Client: How does a binder grip a surface with so few large side chains? The site is a patch of strands and loops, mostly threonine, alanine, glycine and proline, on a peptidase C-terminal archaeal/bacterial domain-containing protein from Acidobacteriota.

The target sequence is MRVRFLLSVLVSALAIGCSQSSTDTSSTTTSTTAPTGNPTTENFTGTVAVGGSDVHSFTVVLSGGQLNVILTAAGPPPTIQMGLGIGSYSGTTCTLFSNGSLTTPAGSIAQLTGTANAGTYCVQVSDVGNQTAPVNYAVTVTHF

The starting nanobody is EVQLVESGGGLVQAGGSLRLSCVASGINISGRFLAWYRQPPGNERDWVATIIDDLTGYADSVKGRFTVSRDNAKNTLYLQMNSLEPEDTATYYCWDYEYDIWGQGTLVTVSS

This is the structural model for those sequences.
Amino acid sequence: MRVRFLLSVLVSALAIGCSQSSTDTSSTTTSTTAPTGNPTTENFTGTVAVGGSDVHSFTVVLSGGQLNVILTAAGPPPTIQMGLGIGSYSGTTCTLFSNGSLTTPAGSIAQLTGTANAGTYCVQVSDVGNQTAPVNYAVTVTHF
Amino acid sequence: EVQLVESGGGLVQAGGSLRLSCVASGINISGRFLAWYRQPPGNERDWVATIIDDLTGYADSVKGRFTVSRDNAKNTLYLQMNSLEPEDTATYYCWDYEYDIWGQGTLVTVSS
């Protein structure tokens, strides 16, 4: 199961960064051009208490690149389904995007994918009402 | 092929300590999601402890008494069990999350 998210972050960053006109000067229509350089891979681990959630922030430096979020491990039990979400991070608050969350088991293929502008984001892992004990998890985020 | 082999079980008196080992082959345990489970006689397999990277988690019944750790150089997962109680009597298994593979188990008997 995969969820794509595109909207709110992209608009905000483009509005500020587009003081130059949207002319065809090196991809100013821009959503078609991947950032240059190597993507960043970040690995997060943590524990979700029963009825709780856990949050990590990360920074996207280059706009217009692919963002992937992969819940790579979660348990006990190893088959547990978790809430996985992505959102904007401001102060100490993670605000999930409206189409940026799902319920999923861990897997090897990103469950959340999309294009991201430069900015500060959060990933959240949460109990969806099925935990009977604390859950350890791992999340991989790739971004620019 | 990937194998996990437990050892270190035995008979111990209540209040005693024991260290279990789980030697892995066919995988490098560094950073991996590994766990200890136990099966008391006549009962289902219960979760005991989990390690992923440097993060550990414990069942409430063993918290403060048991410690999970790994030695990457020896490719070995450990369970240090202190202040053992008769209810800790079980066959103890190590488990690898990625391959969903179990060891054959090592029996721990705690006498009162």

Consultant: Such a surface offers small nonpolar groups to fit against, plus polar side chains and backbone for hydrogen bonding. The structures and outcomes here are all predictions from a model, untested by experiment. Numbering runs sequentially along each chain, and mutations are always in the binder.

Client: What does L34→M/I52→N/G57→S do, with one mutation in CDR1 and two in CDR2?

Consultant: The modelled interaction is about unchanged, so the starting design stays. N52 only grazes target T45 and A138, where isoleucine packed, and neither M34 nor S57 makes lasting contact. The binder shifts, losing some contacts but gaining others, including a hydrogen bond from its Y37 to target N136. These changes may cancel out.

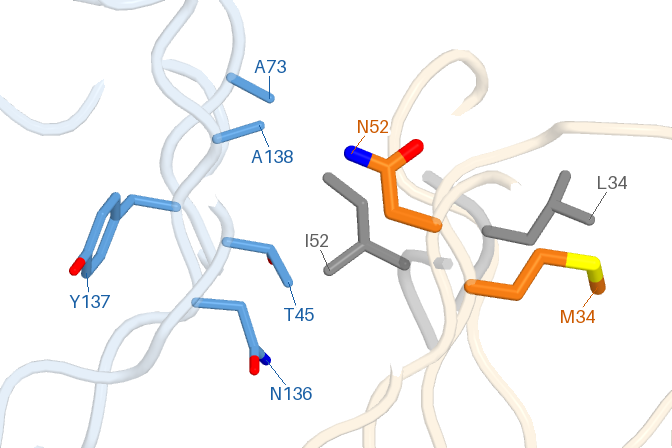
I52→N and L34→M are shown with target T45, N136 and A138, with old side chains gray, new ones orange and target residues blue. Each close-up shows one of several predicted models, with close polar atoms joined by dashes; the description keeps to bonds found in a majority of the models.

Client: And I52→A/L55→G/G57→I, all in CDR2?

Consultant: This variant is expected to be a weaker binder. It trims side chains that lay against target T45, G46 and A138, and adds bulk near N136. It has no reliable predicted placement, and no single mutation can be blamed.

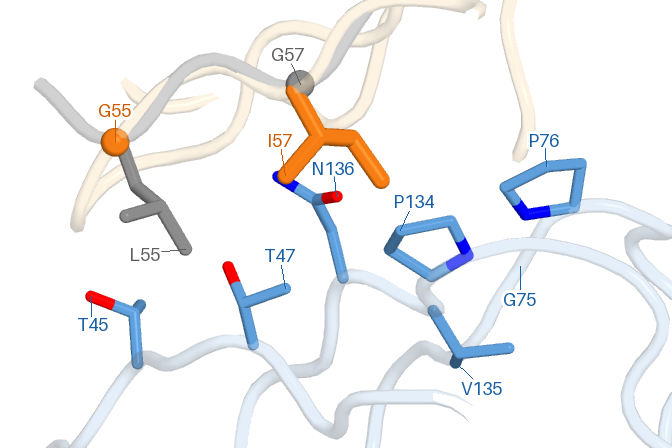
G57→I and L55→G are overlaid on the earlier pose, with target T45, P134 and N136.

Client: What about F33→Y in CDR1?

Consultant: The modelled interaction gets weaker. Binder F33 rests on target A73, A74, G75 and N136. An added hydroxyl may be hard to accommodate there, though where the tyrosine sits is uncertain.

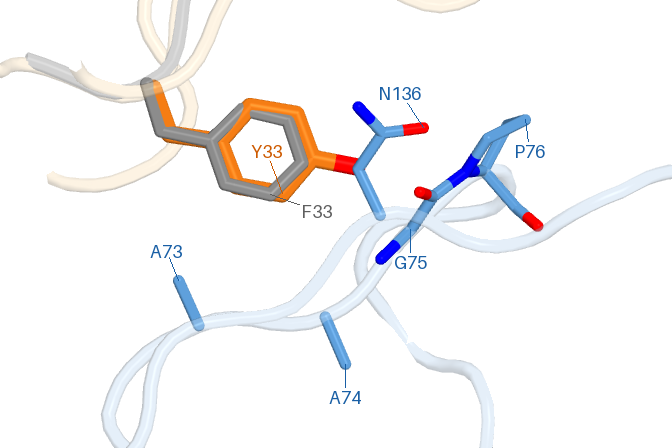
F33→Y is overlaid on the earlier pose beside target A73, A74, G75 and N136.

Client: How does Y97→G in CDR3 fare?

Consultant: It is computed to be unfavorable. Binder Y97 lies against target A73 and P78 and hydrogen bonds to the backbone of A74. Glycine has no side chain to do either job, a likely explanation, although the new arrangement is unresolved.

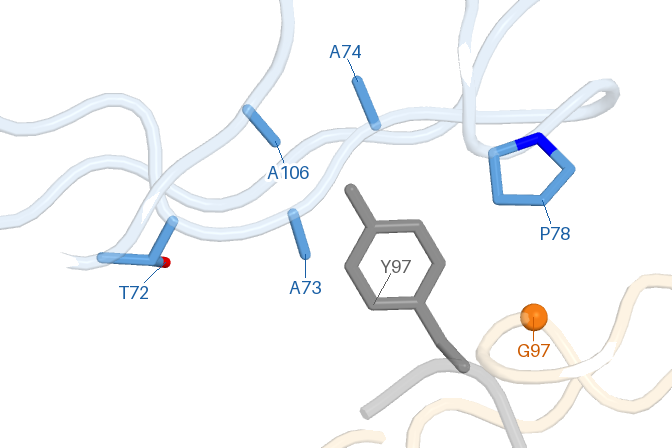
Y97→G is shown with target A73, A74 and P78.

Client: Suppose CDR1 takes F33→L?

Consultant: Expect a weaker binder. Leucine stays hydrophobic, but its branched shape may cover target A73 through G75 less well than the flat ring. The model cannot place this variant well enough to confirm that.

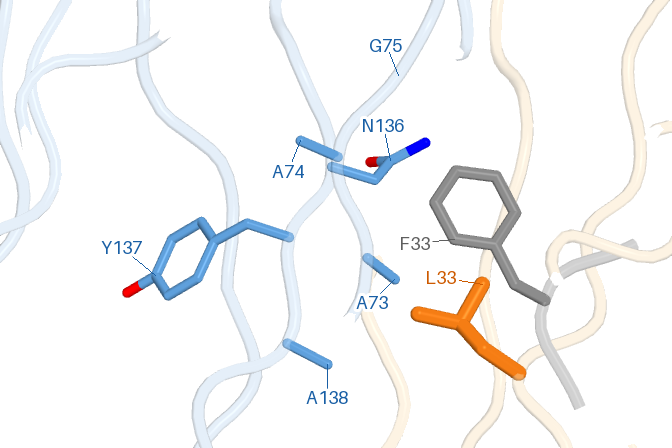
F33→L appears with target A73, A74, G75 and N136.

Client: What happens with W95→E in CDR3?

Consultant: The modelled interaction weakens. Binder W95 contacts target P78, and aromatic rings generally pair well with proline. Charged glutamate is probably a poor substitute, though its own contacts are unclear.

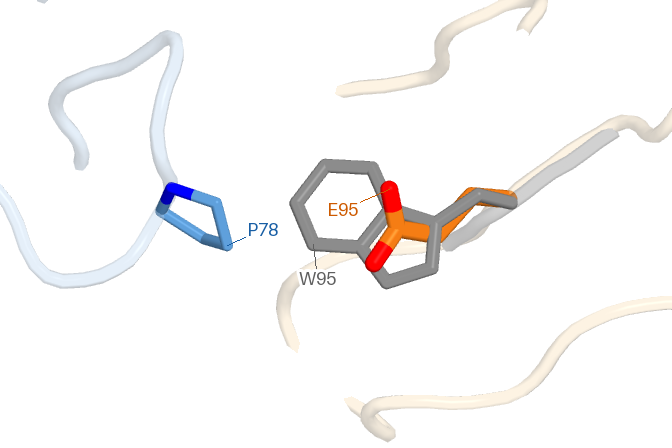
W95→E is overlaid on the earlier pose next to target P78.

Client: And F33→P?

Consultant: That is computed to be unfavorable, with no dependable binding geometry. Proline removes the aromatic ring that covered target A73 through G75 and restricts the CDR1 backbone. Either could matter.

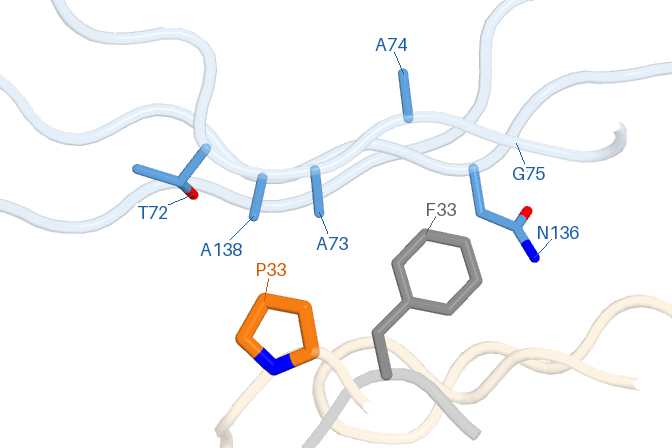
F33→P is drawn with target A73, A74, G75 and N136.

Client: What does G57→N do in CDR2?

Consultant: The modelled interaction gets much stronger. Glycine hardly reached target N136, whereas asparagine sits against both P134 and N136. Binder I52 also gains contact with target N136, and binder Y97 with target A74. A modest polar side chain seems to fill unused space beside a polar neighbor. This becomes the best design so far.

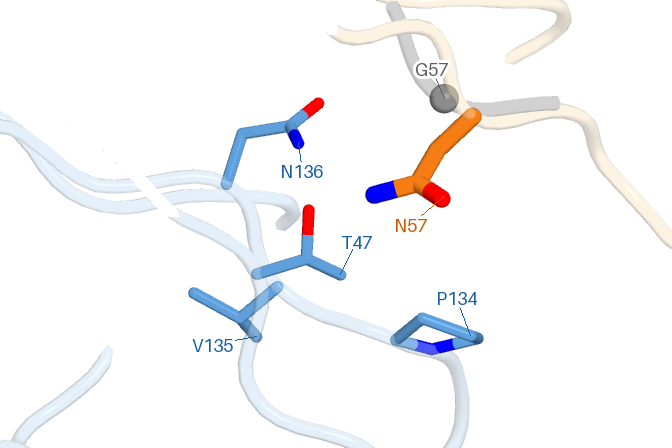
G57→N is shown beside target P134 and N136.

Client: Building on that, what about F33→S/T50→L/E98→R, one in each CDR?

Consultant: This is expected to be a stronger binder, and all three mutations carry forward. T50 only brushed target N136, but L50 lies across G75, P76 and P78, a plausible match for a nonpolar side chain. S33 gives up most of the ring's contacts, and R98 just reaches target S108 and T140, where glutamate had no stable partner.

The binder also shifts. Its I52 reaches target A73 and A74, previously covered by F33, and its framework W47 reaches P78, while target T45 loses contacts, including a hydrogen bond from binder D53. That rearrangement may explain why F33 is now dispensable, but this variant cannot divide the credit.

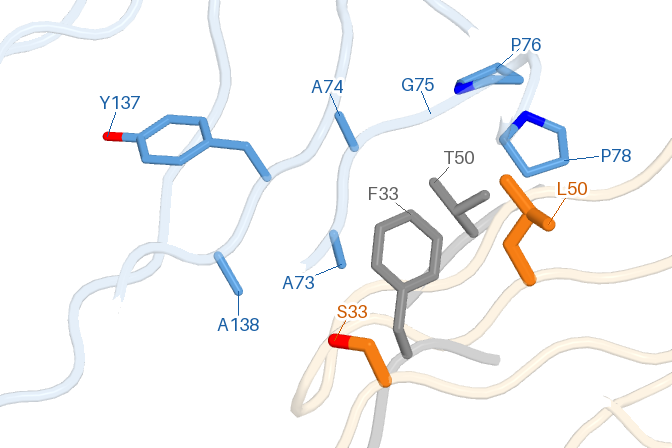
F33→S and T50→L appear with target A73, G75, P76 and P78.

Client: How about L50→Q/D53→Y in CDR2, together with Y97→F?

Consultant: The combination is computed to be strongly unfavorable. Q50 hydrogen bonds to the backbone of target G75 but loses leucine's contacts with both prolines. F97 keeps target A73 and P78 but loses T72 and the bond to A74. Y53, where aspartate touched only target T45, adds contact with A138 and a hydrogen bond to N43. The new bonds apparently fail to repay the losses.

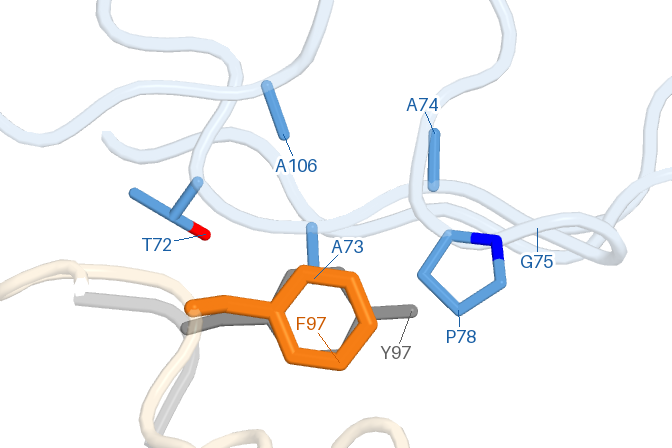
Y97→F is shown with target T72, A73, A74 and P78.

Client: And D53→G alone?

Consultant: The modelled interaction gets stronger, making this the best design so far. Aspartate rested on target T45, which glycine scarcely touches, while binder L55 gains contact with target G46. Removing the side chain may let CDR2 settle, or spare the cost of partly burying a charge.

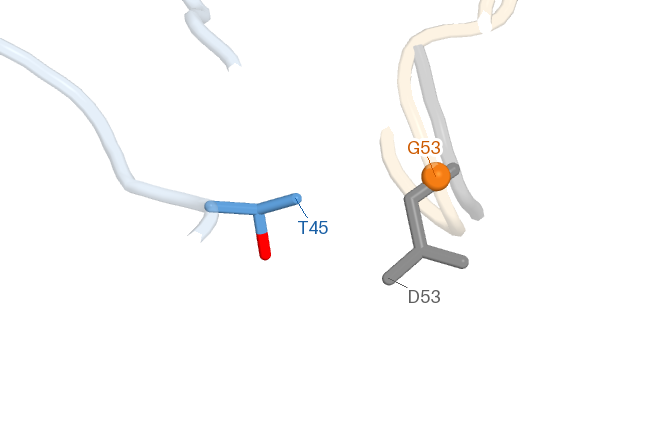
D53→G is drawn beside target T45.

Client: What comes of G53→Y/L55→F/Y97→D, across CDR2 and CDR3?

Consultant: A much weaker binder is expected. Rings arrive where G53 skimmed target T45 and L55 met G46 and N136, while a charge replaces the ring on A73 and P78. Any of these could hurt, and no trustworthy structure separates them.

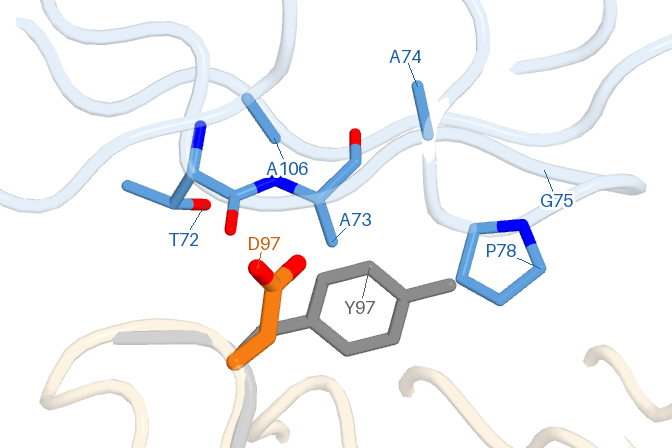
Y97→D is overlaid on the earlier pose with target A73, A74 and P78.

Client: What if R98→E restores the original CDR3 residue?

Consultant: The modelled interaction gets much weaker, and the binder's position becomes uncertain. The contacts don't explain this, since R98 only grazes target S108. Charge reversal may matter in this particular background, although earlier designs were modelled on the target with glutamate there.

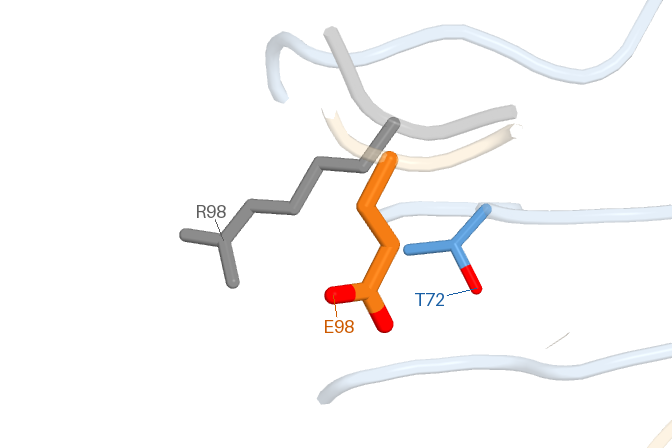
R98→E is shown with target T72.

Client: And Y97→F by itself?

Consultant: It is computed to be highly unfavorable. Only the hydroxyl is removed, leaving a ring that could still meet target A73 and P78. That points to the hydrogen bond with the A74 backbone as important, though the variant has no settled placement to inspect.

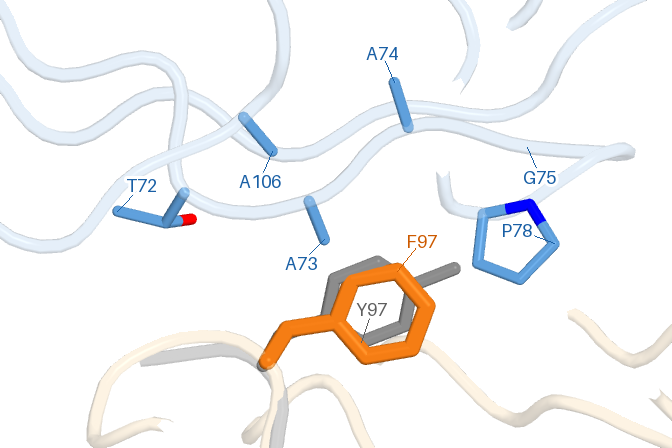
Y97→F is overlaid on the earlier pose beside target A73, A74 and P78.

Client: How does G53→K in CDR2 compare?

Consultant: It is expected to be a weaker binder. Lysine presses against target T45, which glycine barely reached, but binder L55 loses target G46. This mirrors D53→G and suggests that a side chain here, of either charge, interferes with neighboring packing.

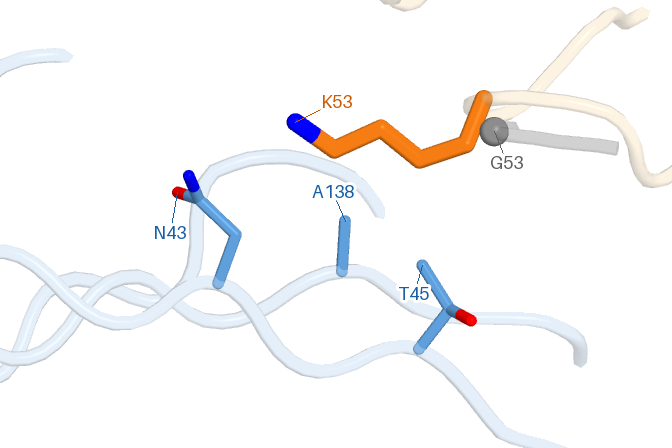
G53→K appears with target N43, T45 and A138.

Client: What about I52→M in the same loop?

Consultant: The modelled interaction becomes far weaker. Binder I52 fits among target A73, A74, N136, Y137 and A138. Methionine is also nonpolar, but longer and more flexible, so it may fit less snugly. Its contacts cannot be predicted reliably.

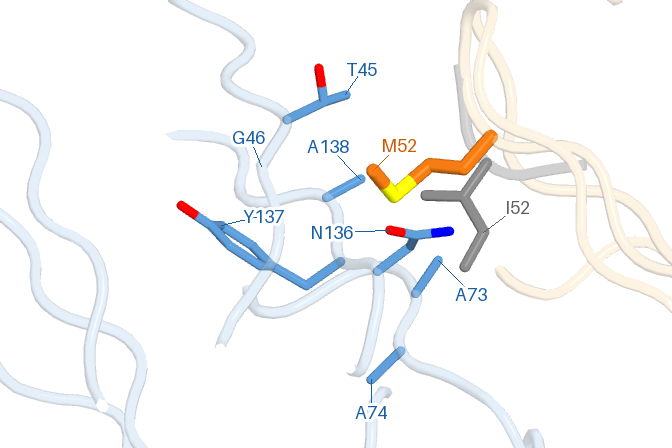
I52→M is overlaid on the earlier pose among target A73, A74, N136, Y137 and A138.

Client: Which design comes out best overall?

Consultant: The one carrying F33→S/T50→L/D53→G/G57→N/E98→R. It is expected to be a much stronger binder than the start, and its interface is confidently predicted.

Its sequence is EVQLVESGGGLVQAGGSLRLSCVASGINISGRSLAWYRQPPGNERDWVALIIGDLTNYADSVKGRFTVSRDNAKNTLYLQMNSLEPEDTATYYCWDYRYDIWGQGTLVTVSS

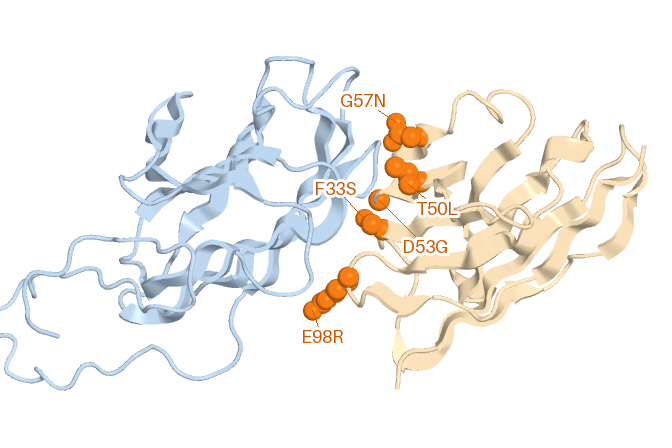
The whole final complex shows the target in pale blue and the binder in pale orange, with side chains that differ from the start as orange spheres.

Client: So what does this target want from a binder?

Consultant: The predictions favor close nonpolar packing, supported by well-placed hydrogen bonds. Binder W47 and L50 cover target P76 and P78, compact, branched I52 sits between the strands carrying A73 and A138, and L55 meets G46 and N136. Binder position 57 favors asparagine, which in the final design touches target P76 and hydrogen bonds to N136. Position 97 favors tyrosine, with its ring on target A73 and P78 and its hydroxyl at the A74 backbone.

In this arrangement, the predictions also favor glycine at binder position 53 and arginine at 98, despite their faint contacts. They argue against a charged side chain at 53, methionine at 52, glutamate at 95 or 98, and losing the hydroxyl at 97.